Mutating a minibinder against gluconokinase

The target is gluconokinase from Pseudooctadecabacter.

Target sequence: MKIVVMGVAGCGKTTLGVAAAQELEAVFIDADDLHPQDNIDHMSAGKPLTDEMRWPWLDACGEALRSHDRIVLGCSALRRSYRDHLRNYVPDFRLVYPRVTEETIRDRFKRRTGHFMPERLISSQFRTLEPPTIDENPILMPASLPVQRAARLVASIVLAK

Starting binder sequence: MLKEIFKKMSPEERREFIERFAKIQKKKGKTRDEAYQILWKAGIFEADEEAYVSFSEIFVDLQ

The predicted pose of the binder on its target:
Amino acid sequence: MKIVVMGVAGCGKTTLGVAAAQELEAVFIDADDLHPQDNIDHMSAGKPLTDEMRWPWLDACGEALRSHDRIVLGCSALRRSYRDHLRNYVPDFRLVYPRVTEETIRDRFKRRTGHFMPERLISSQFRTLEPPTIDENPILMPASLPVQRAARLVASIVLAK
Amino acid sequence: MLKEIFKKMSPEERREFIERFAKIQKKKGKTRDEAYQILWKAGIFEADEEAYVSFSEIFVDLQ
């Protein structure tokens, strides 16, 4: 059972991913914890990752998916090519996509205490985002759905034949 | 075309449509995934995001 929860920063990947992992008795892994140190240093300097820097990270994500029998991976995976890279490791993982508007994300970051994301970074993520296509067979989750209801629905869909 | 008809429906009419569609597809032996792709291709989820959730919950609950 292999699940990837994708989406932009602030979309609820971690919250939904943890709740879905609990429903499915799976491990939750946050892909941000799998970055090599060079990527961490680059991002801490305020620089966006290049695709060349992403491939080793996506390899680590793919290995995590492959090496665990029951796993939910929280990973932005904003471009189709990144998701296809993960499919080289696990061809049949189930993709979960919490759909949020750019406006909703902006409002979430404005309301967070001690947390700020520049508007340019929000816009850049939405410009990078290639929403899943029908051939990816994604589980779509509206932003308005309460997290526990979303997690139970993900579990029900994944376990249904 | 179905997208536009669906957009003109009341919330109750949309629910009834989704229930009827789910029953028909389940009787045909379709999986939830197969059935939702029909609605996706028809633009239903583009017209109403809540329809995806309603469909999936109804389909799972059908006997």

Every structure and binding effect described here is a computational prediction, with no measurement behind it.

Design 1. Ser56, in the binder's fourth helix, rests against the target's helical Leu153. Is S56L affinity-enhancing, affinity-reducing or affinity-neutral? Prediction: affinity-reducing, so the starting design remains the running best. The model cannot place the mutant reliably, leaving its contacts unknown. Leucine might seem a natural partner for leucine, but there may be room here only for a small side chain.

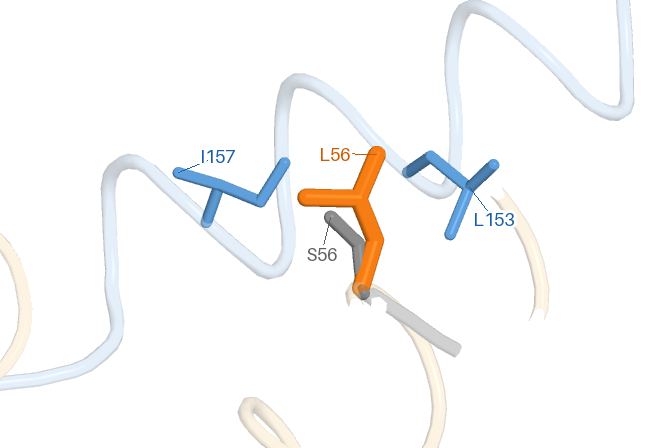
S56L beside the target's Leu153 and Ile157, with the old side chain gray, the new one orange and target residues blue. Here and below, any dashes link polar atoms that lie close in one sampled model; a bond that most other predictions lack is treated as absent in the text.

Design 2. The binder's Glu57 forms a salt bridge with the target's Arg149 and leans on its Leu153. Should we prioritize E57D when choosing binders to make? Prediction: no, expected binding falls. No dependable pose emerges. Aspartate keeps the charge but is a carbon shorter, so it may struggle to serve both partners at once.

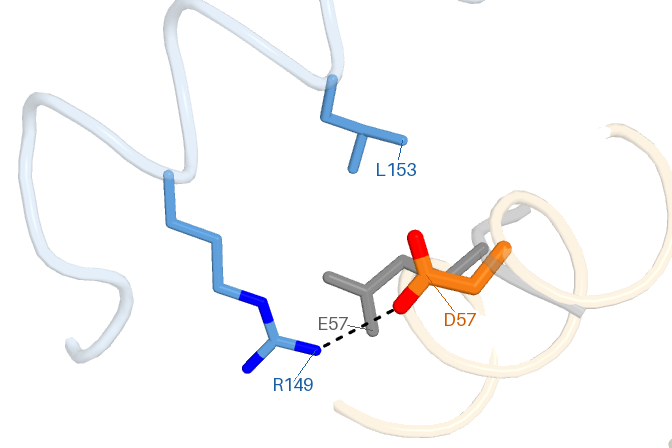
E57D with the target's Arg149 and Leu153.

Design 3. Trp40, in the binder's third helix, lies across the target's Thr133, Ile134, Pro138 and Leu140, while binder Ser56 meets target Leu153. Does W40F+S56M disrupt association? Prediction: yes, association is disrupted, and the pose is uncertain. Phenylalanine may cover less of that broad patch, and methionine may crowd position 56, but their effects cannot be separated.

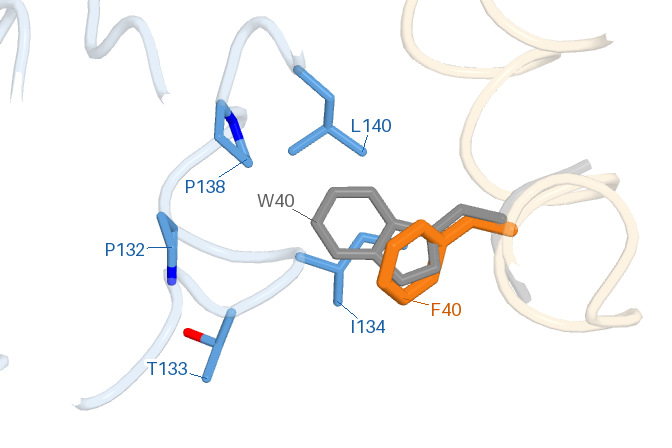
W40F with the target's Pro132, Thr133, Ile134, Pro138 and Leu140.

Design 4. Asp33, in the binder's third helix, pairs with the target's Arg94 and hydrogen-bonds to its Asn137. How would binding shift with D33T? Prediction: it would likely weaken. The resulting complex is too uncertain to read. Threonine can hydrogen-bond but has no charge, so losing the salt bridge is a plausible cost.

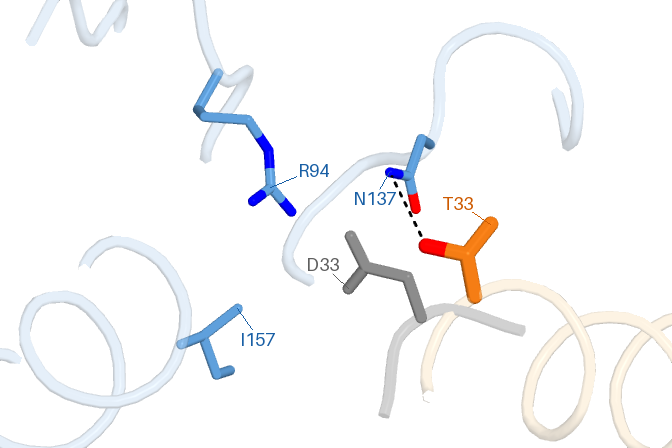
D33T with the target's Arg94, Asn137 and Ile157.

Design 5. Binder Trp40 covers the target patch around Ile134 and Leu140. Binder Glu49, in the fourth helix, pairs with the target's Arg99 and touches its Pro142. Does W40D+E49Y enhance affinity, reduce it or leave it alone? Prediction: it is strongly affinity-reducing, with no trustworthy pose. A small acid facing a largely nonpolar patch is a likely culprit, though the tyrosine could contribute.

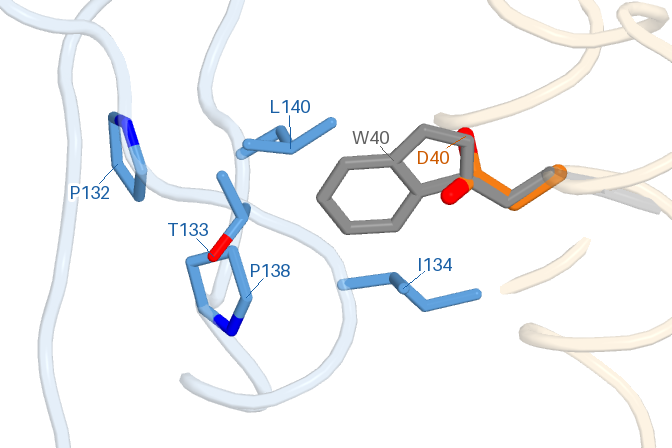
W40D, laid onto the earlier design's pose, with the target's Pro132, Thr133, Ile134, Pro138 and Leu140.

Design 6. Gln37, in the binder's third helix, sits against the target's Ile134. Does Q37L deserve priority? Prediction: no, computed binding falls. The model settles on no clear arrangement. Despite the nonpolar neighbor, this position may favor an unbranched side chain with a polar tip.

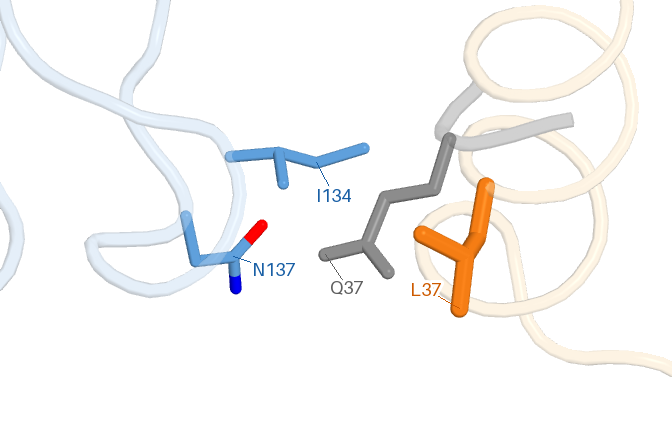
Q37L with the target's Ile134 and Asn137.

Design 7. Again binder Gln37 starts against target Ile134, while Phe45, in a binder loop, has no lasting target contact. Does Q37K+F45Y disrupt association? Prediction: no, association is greatly promoted, and this becomes the running best. Lys37 touches the target's Ile134 and Asn137, and Tyr45 meets its Arg99 and Leu140. Binder Glu50 also gains a salt bridge to target Arg149. The wider footprint may explain the gain, but neither mutation can be credited alone.

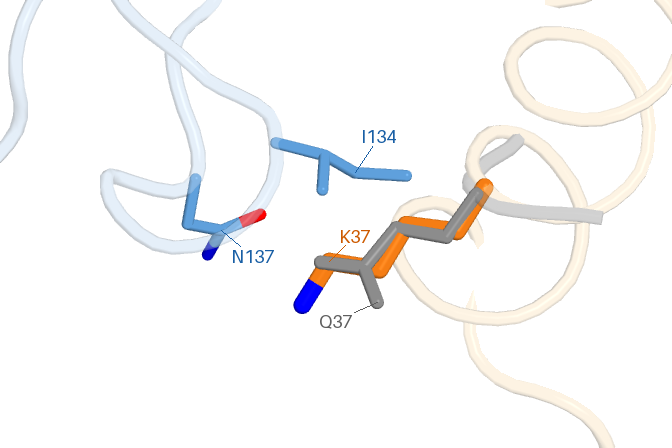
Q37K with the target's Ile134 and Asn137.

Design 8. In the new running best, Tyr36 of the third helix touches the target's Leu140, and Glu50 of the fourth pairs with its Arg149. What would Y36R+E50D do to binding? Prediction: it would likely weaken sharply. No reliable pose is found. Arginine may be unwelcome near the target's positive Arg94, or the shorter acid may fit poorly; the pair leaves this unresolved.

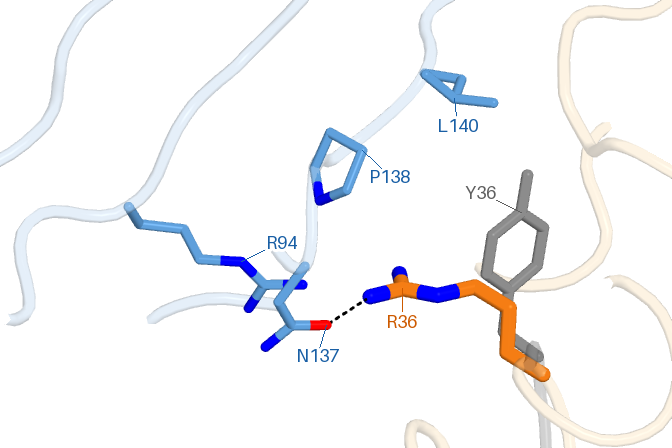
Y36R with the target's Arg94, Asn137, Pro138 and Leu140.

Design 9. Val60, late in the binder's fourth helix, rests on the target's helical Ser156. Is V60N enhancing, reducing or neutral for affinity? Prediction: strongly affinity-reducing. Asn60 does hydrogen-bond to Ser156, but binder Tyr36 loses target Leu140, and binder Ser56 and Glu57 lose target Leu153. The new bond apparently cannot repay the lost packing.

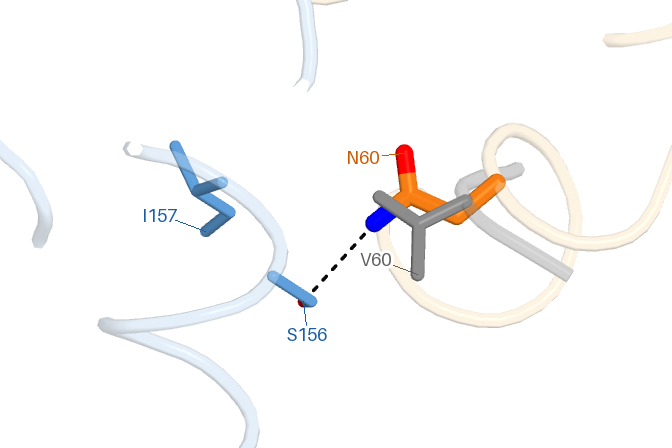
V60N with the target's Ser156 and Ile157.

Design 10. Take the same binder Val60, against target Ser156. Should we prioritize V60L? Prediction: yes, expected binding rises, and this becomes the running best. Leu60 keeps Ser156 and extends to the target's Ile157, although binder Glu57 slips off target Leu153. Together with the asparagine result, this suggests that the site rewards nonpolar reach more than hydrogen bonding.

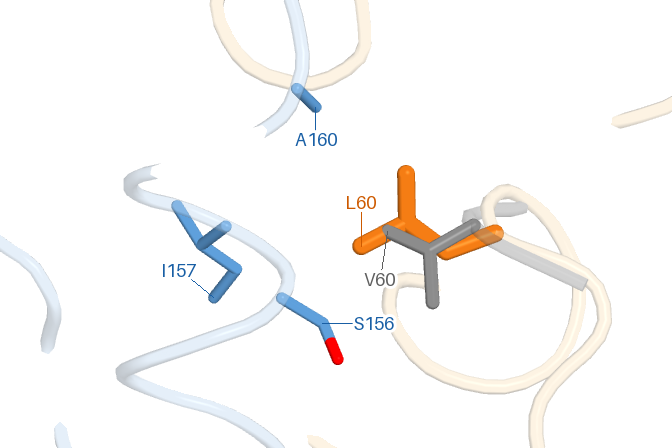
V60L with the target's Ser156, Ile157 and Ala160.

Design 11. Binder Glu57 still holds its salt bridge to target Arg149. Does E57K disrupt association? Prediction: yes, association is disrupted. Lys57 finds no steady partner. Binder Glu50 trades Arg149 for a hydrogen bond to target Ser144, and binder Leu62 leaves target Leu153. Reversing the charge beside an arginine probably turns attraction into repulsion.

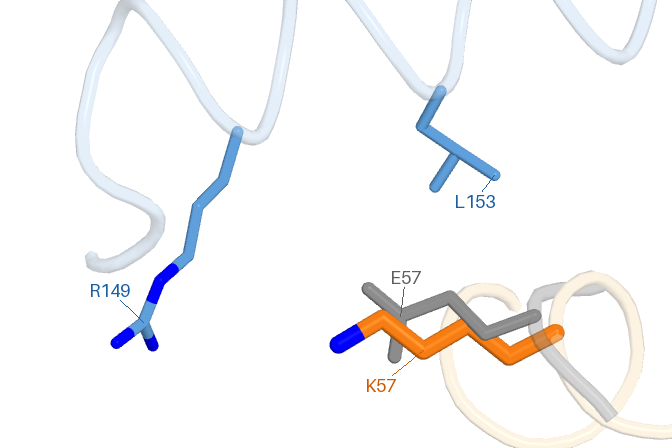
E57K with the target's Arg149 and Leu153.

Design 12. Binder Tyr36 touches target Leu140, whereas Asp61, in the binder's final loop, has no stable target contact. How would binding shift with Y36S+D61N? Prediction: it would probably strengthen greatly, making this the running best. Neither new residue steadily touches the target. Binder Tyr52 gains a hydrogen bond to the backbone of target Pro138, and binder Val53 reaches target Leu153. Meanwhile the binder's Tyr45, Glu50 and Leu62 release the target's Leu140, Arg149 and Leu153, respectively. Removing bulk may let the helices settle differently, but the contacts do not clearly explain the gain or assign it to either mutation.

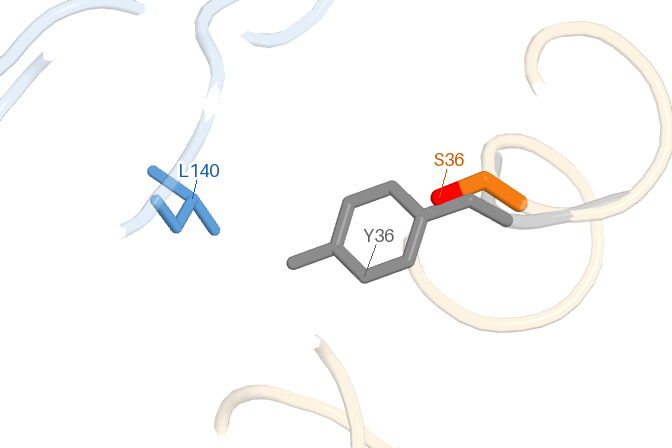
Y36S with the target's Leu140.

Design 13. Tyr52, in the binder's fourth helix, bonds to the backbone of target Pro138 and lies on the target's strand residues Ile139 and Leu140. How would you categorise the effect of Y52V on affinity? Prediction: roughly affinity-neutral, so the running best stands. Val52 touches the target's Leu140 and Pro142, and binder Glu50 also meets Pro142. The ring and its hydrogen bond seem dispensable when other packing is available.

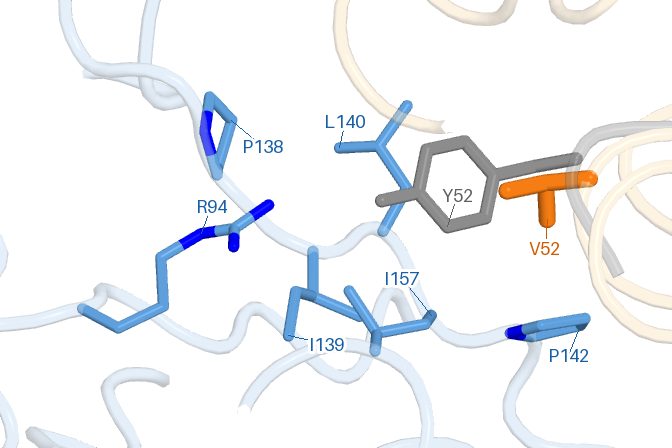
Y52V with the target's Arg94, Pro138, Ile139, Leu140, Pro142 and Ile157.

Design 14. Binder Tyr52 has those same partners, and binder Ser56 now touches the target's Leu153 and Ile157. Is Y52F+S56G worth prioritizing? Prediction: there is no particular reason to, as computed binding is about unchanged and the running best stays. Phe52 keeps Leu140, and Gly56 only grazes Leu153. Binder Tyr45 gains the target's Arg99 and Leu140 and a hydrogen bond to its Met141 backbone. Binder Thr31 loses target Lys161, and binder Val53 loses target Pro142 and Leu153. These exchanges may roughly cancel.

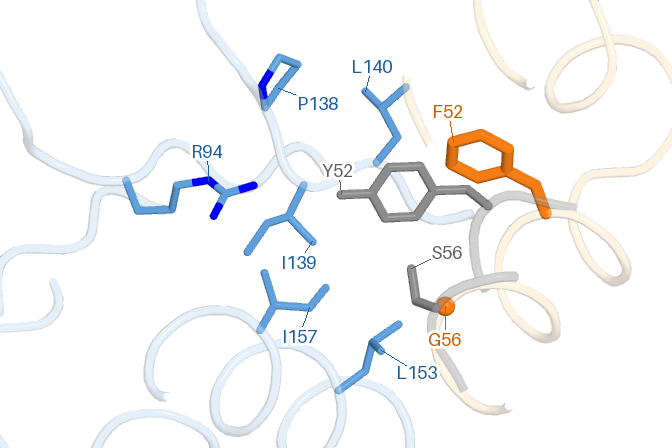
Y52F+S56G with the target's Arg94, Pro138, Ile139, Leu140, Leu153 and Ile157.

Design 15. Lys41, in the binder's third helix, leans on target Ile134, while binder Tyr52 spans target Pro138 to Leu140. Does K41I+Y52G disrupt association? Prediction: yes, association is severely disrupted. Ile41 still touches Ile134, but Gly52 has no steady contact and the binder shifts. Its Tyr45 and Ala47 pick up target Arg99 and Pro142, while its Thr31, Lys37 and Val53 lose target Lys161, Asn137 and Pro142. Glycine may leave a gap and loosen the helix, though K41I could share the blame.

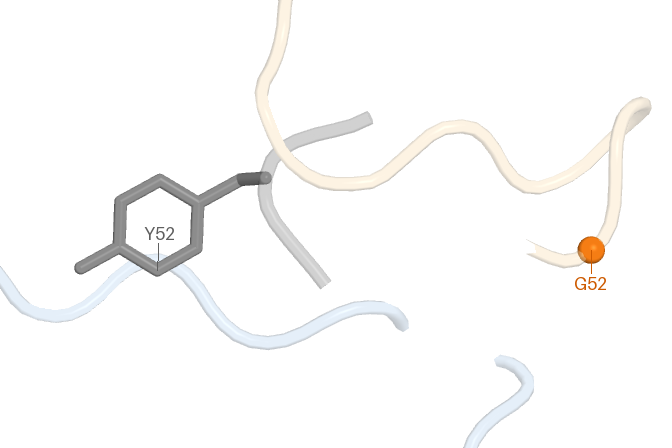
Y52G, with the old binder laid onto the new pose and no target residue near enough to draw.

Design 16. Binder Glu49 forms a salt bridge with Arg99, on a target strand. How would binding respond to E49P? Prediction: it would probably not shift much, and the running best is kept. Pro49 only brushes Arg99, while binder Glu50 gains target Pro142. The salt bridge seems to add little, and proline may be tolerated because it falls early in the helix.

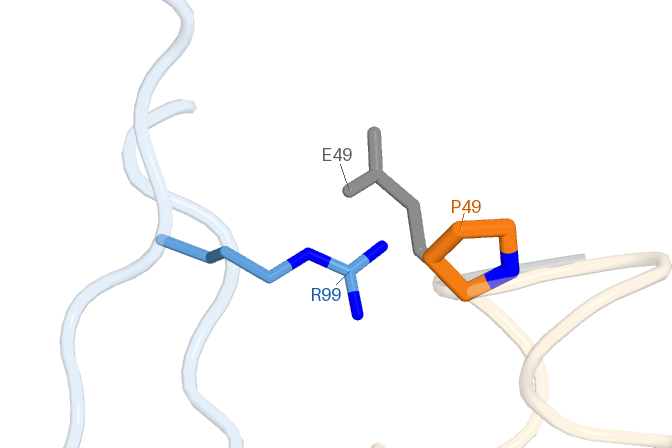
E49P with the target's Arg99.

Design 17. Binder Asp33 engages the target's Arg94 and Asn137, and binder Glu57 engages its Arg149 and, once more, Leu153. Is D33E+E57D affinity-enhancing, affinity-reducing or affinity-neutral? Prediction: strongly affinity-reducing. Both salt bridges survive, but Glu33 loses the Asn137 hydrogen bond and Asp57 loses Leu153. Binder Tyr45 gains target Leu140, while the binder's Thr31, Lys37 and Ser56 lose target Lys161, Asn137 and Leu153. Length evidently matters as well as charge. E57D was unfavorable alone in the starting design, so the separate cost of D33E is unknown.

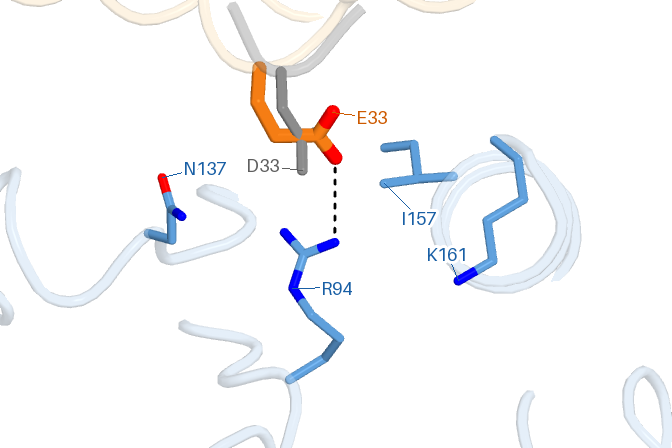
D33E with the target's Arg94, Asn137, Ile157 and Lys161.

The best overall is design 12, carrying Y36S+Q37K+F45Y+V60L+D61N. It has a confidently modelled interface and is predicted to bind far better than the starting design.

Final binder sequence: MLKEIFKKMSPEERREFIERFAKIQKKKGKTRDEASKILWKAGIYEADEEAYVSFSEIFLNLQ

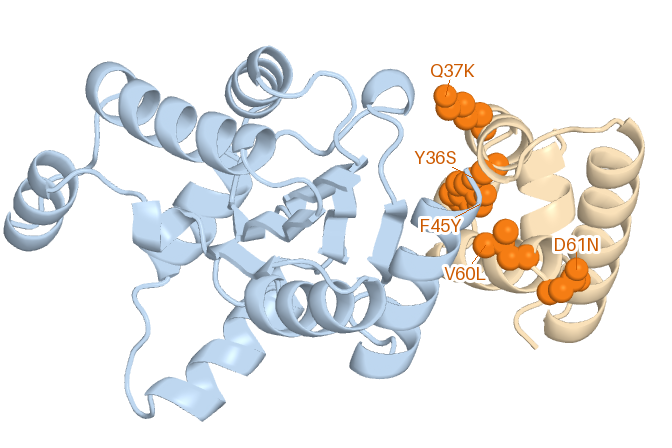
The final complex, with the target pale blue, the binder pale orange and side chains that differ from the start as orange spheres.

So what does this target want from a binder? The predictions favor nonpolar packing flanked by acids of suitable length. On the binder's third helix, they favor Trp40 over the target's Thr133, Ile134, Pro138 and Leu140, although it was never mutated alone. Lys37 and Lys41 lie alongside on target Ile134. On the fourth helix, they favor a nonpolar or aromatic residue at 52 against target Leu140, a small one at 56 near target Leu153, and leucine at 60 against target Ser156 and Ile157, with Val53 adding packing nearby. The preferred acids are binder Asp33 for target Arg94 and Asn137, and binder Glu57 for target Arg149.

Lys37 with Tyr45, and Ser36 with Asn61, are favored as pairs, while the binder's Glu49 salt bridge and Tyr52 hydroxyl look optional. The predictions argue against leucine at binder position 37, bulk at 56, asparagine at 60, removing the charge at 33, and shortening or reversing the acid at 57. Shrinking Trp40, placing arginine at 36 and stripping 52 to glycine also look risky, though each was seen only alongside another mutation.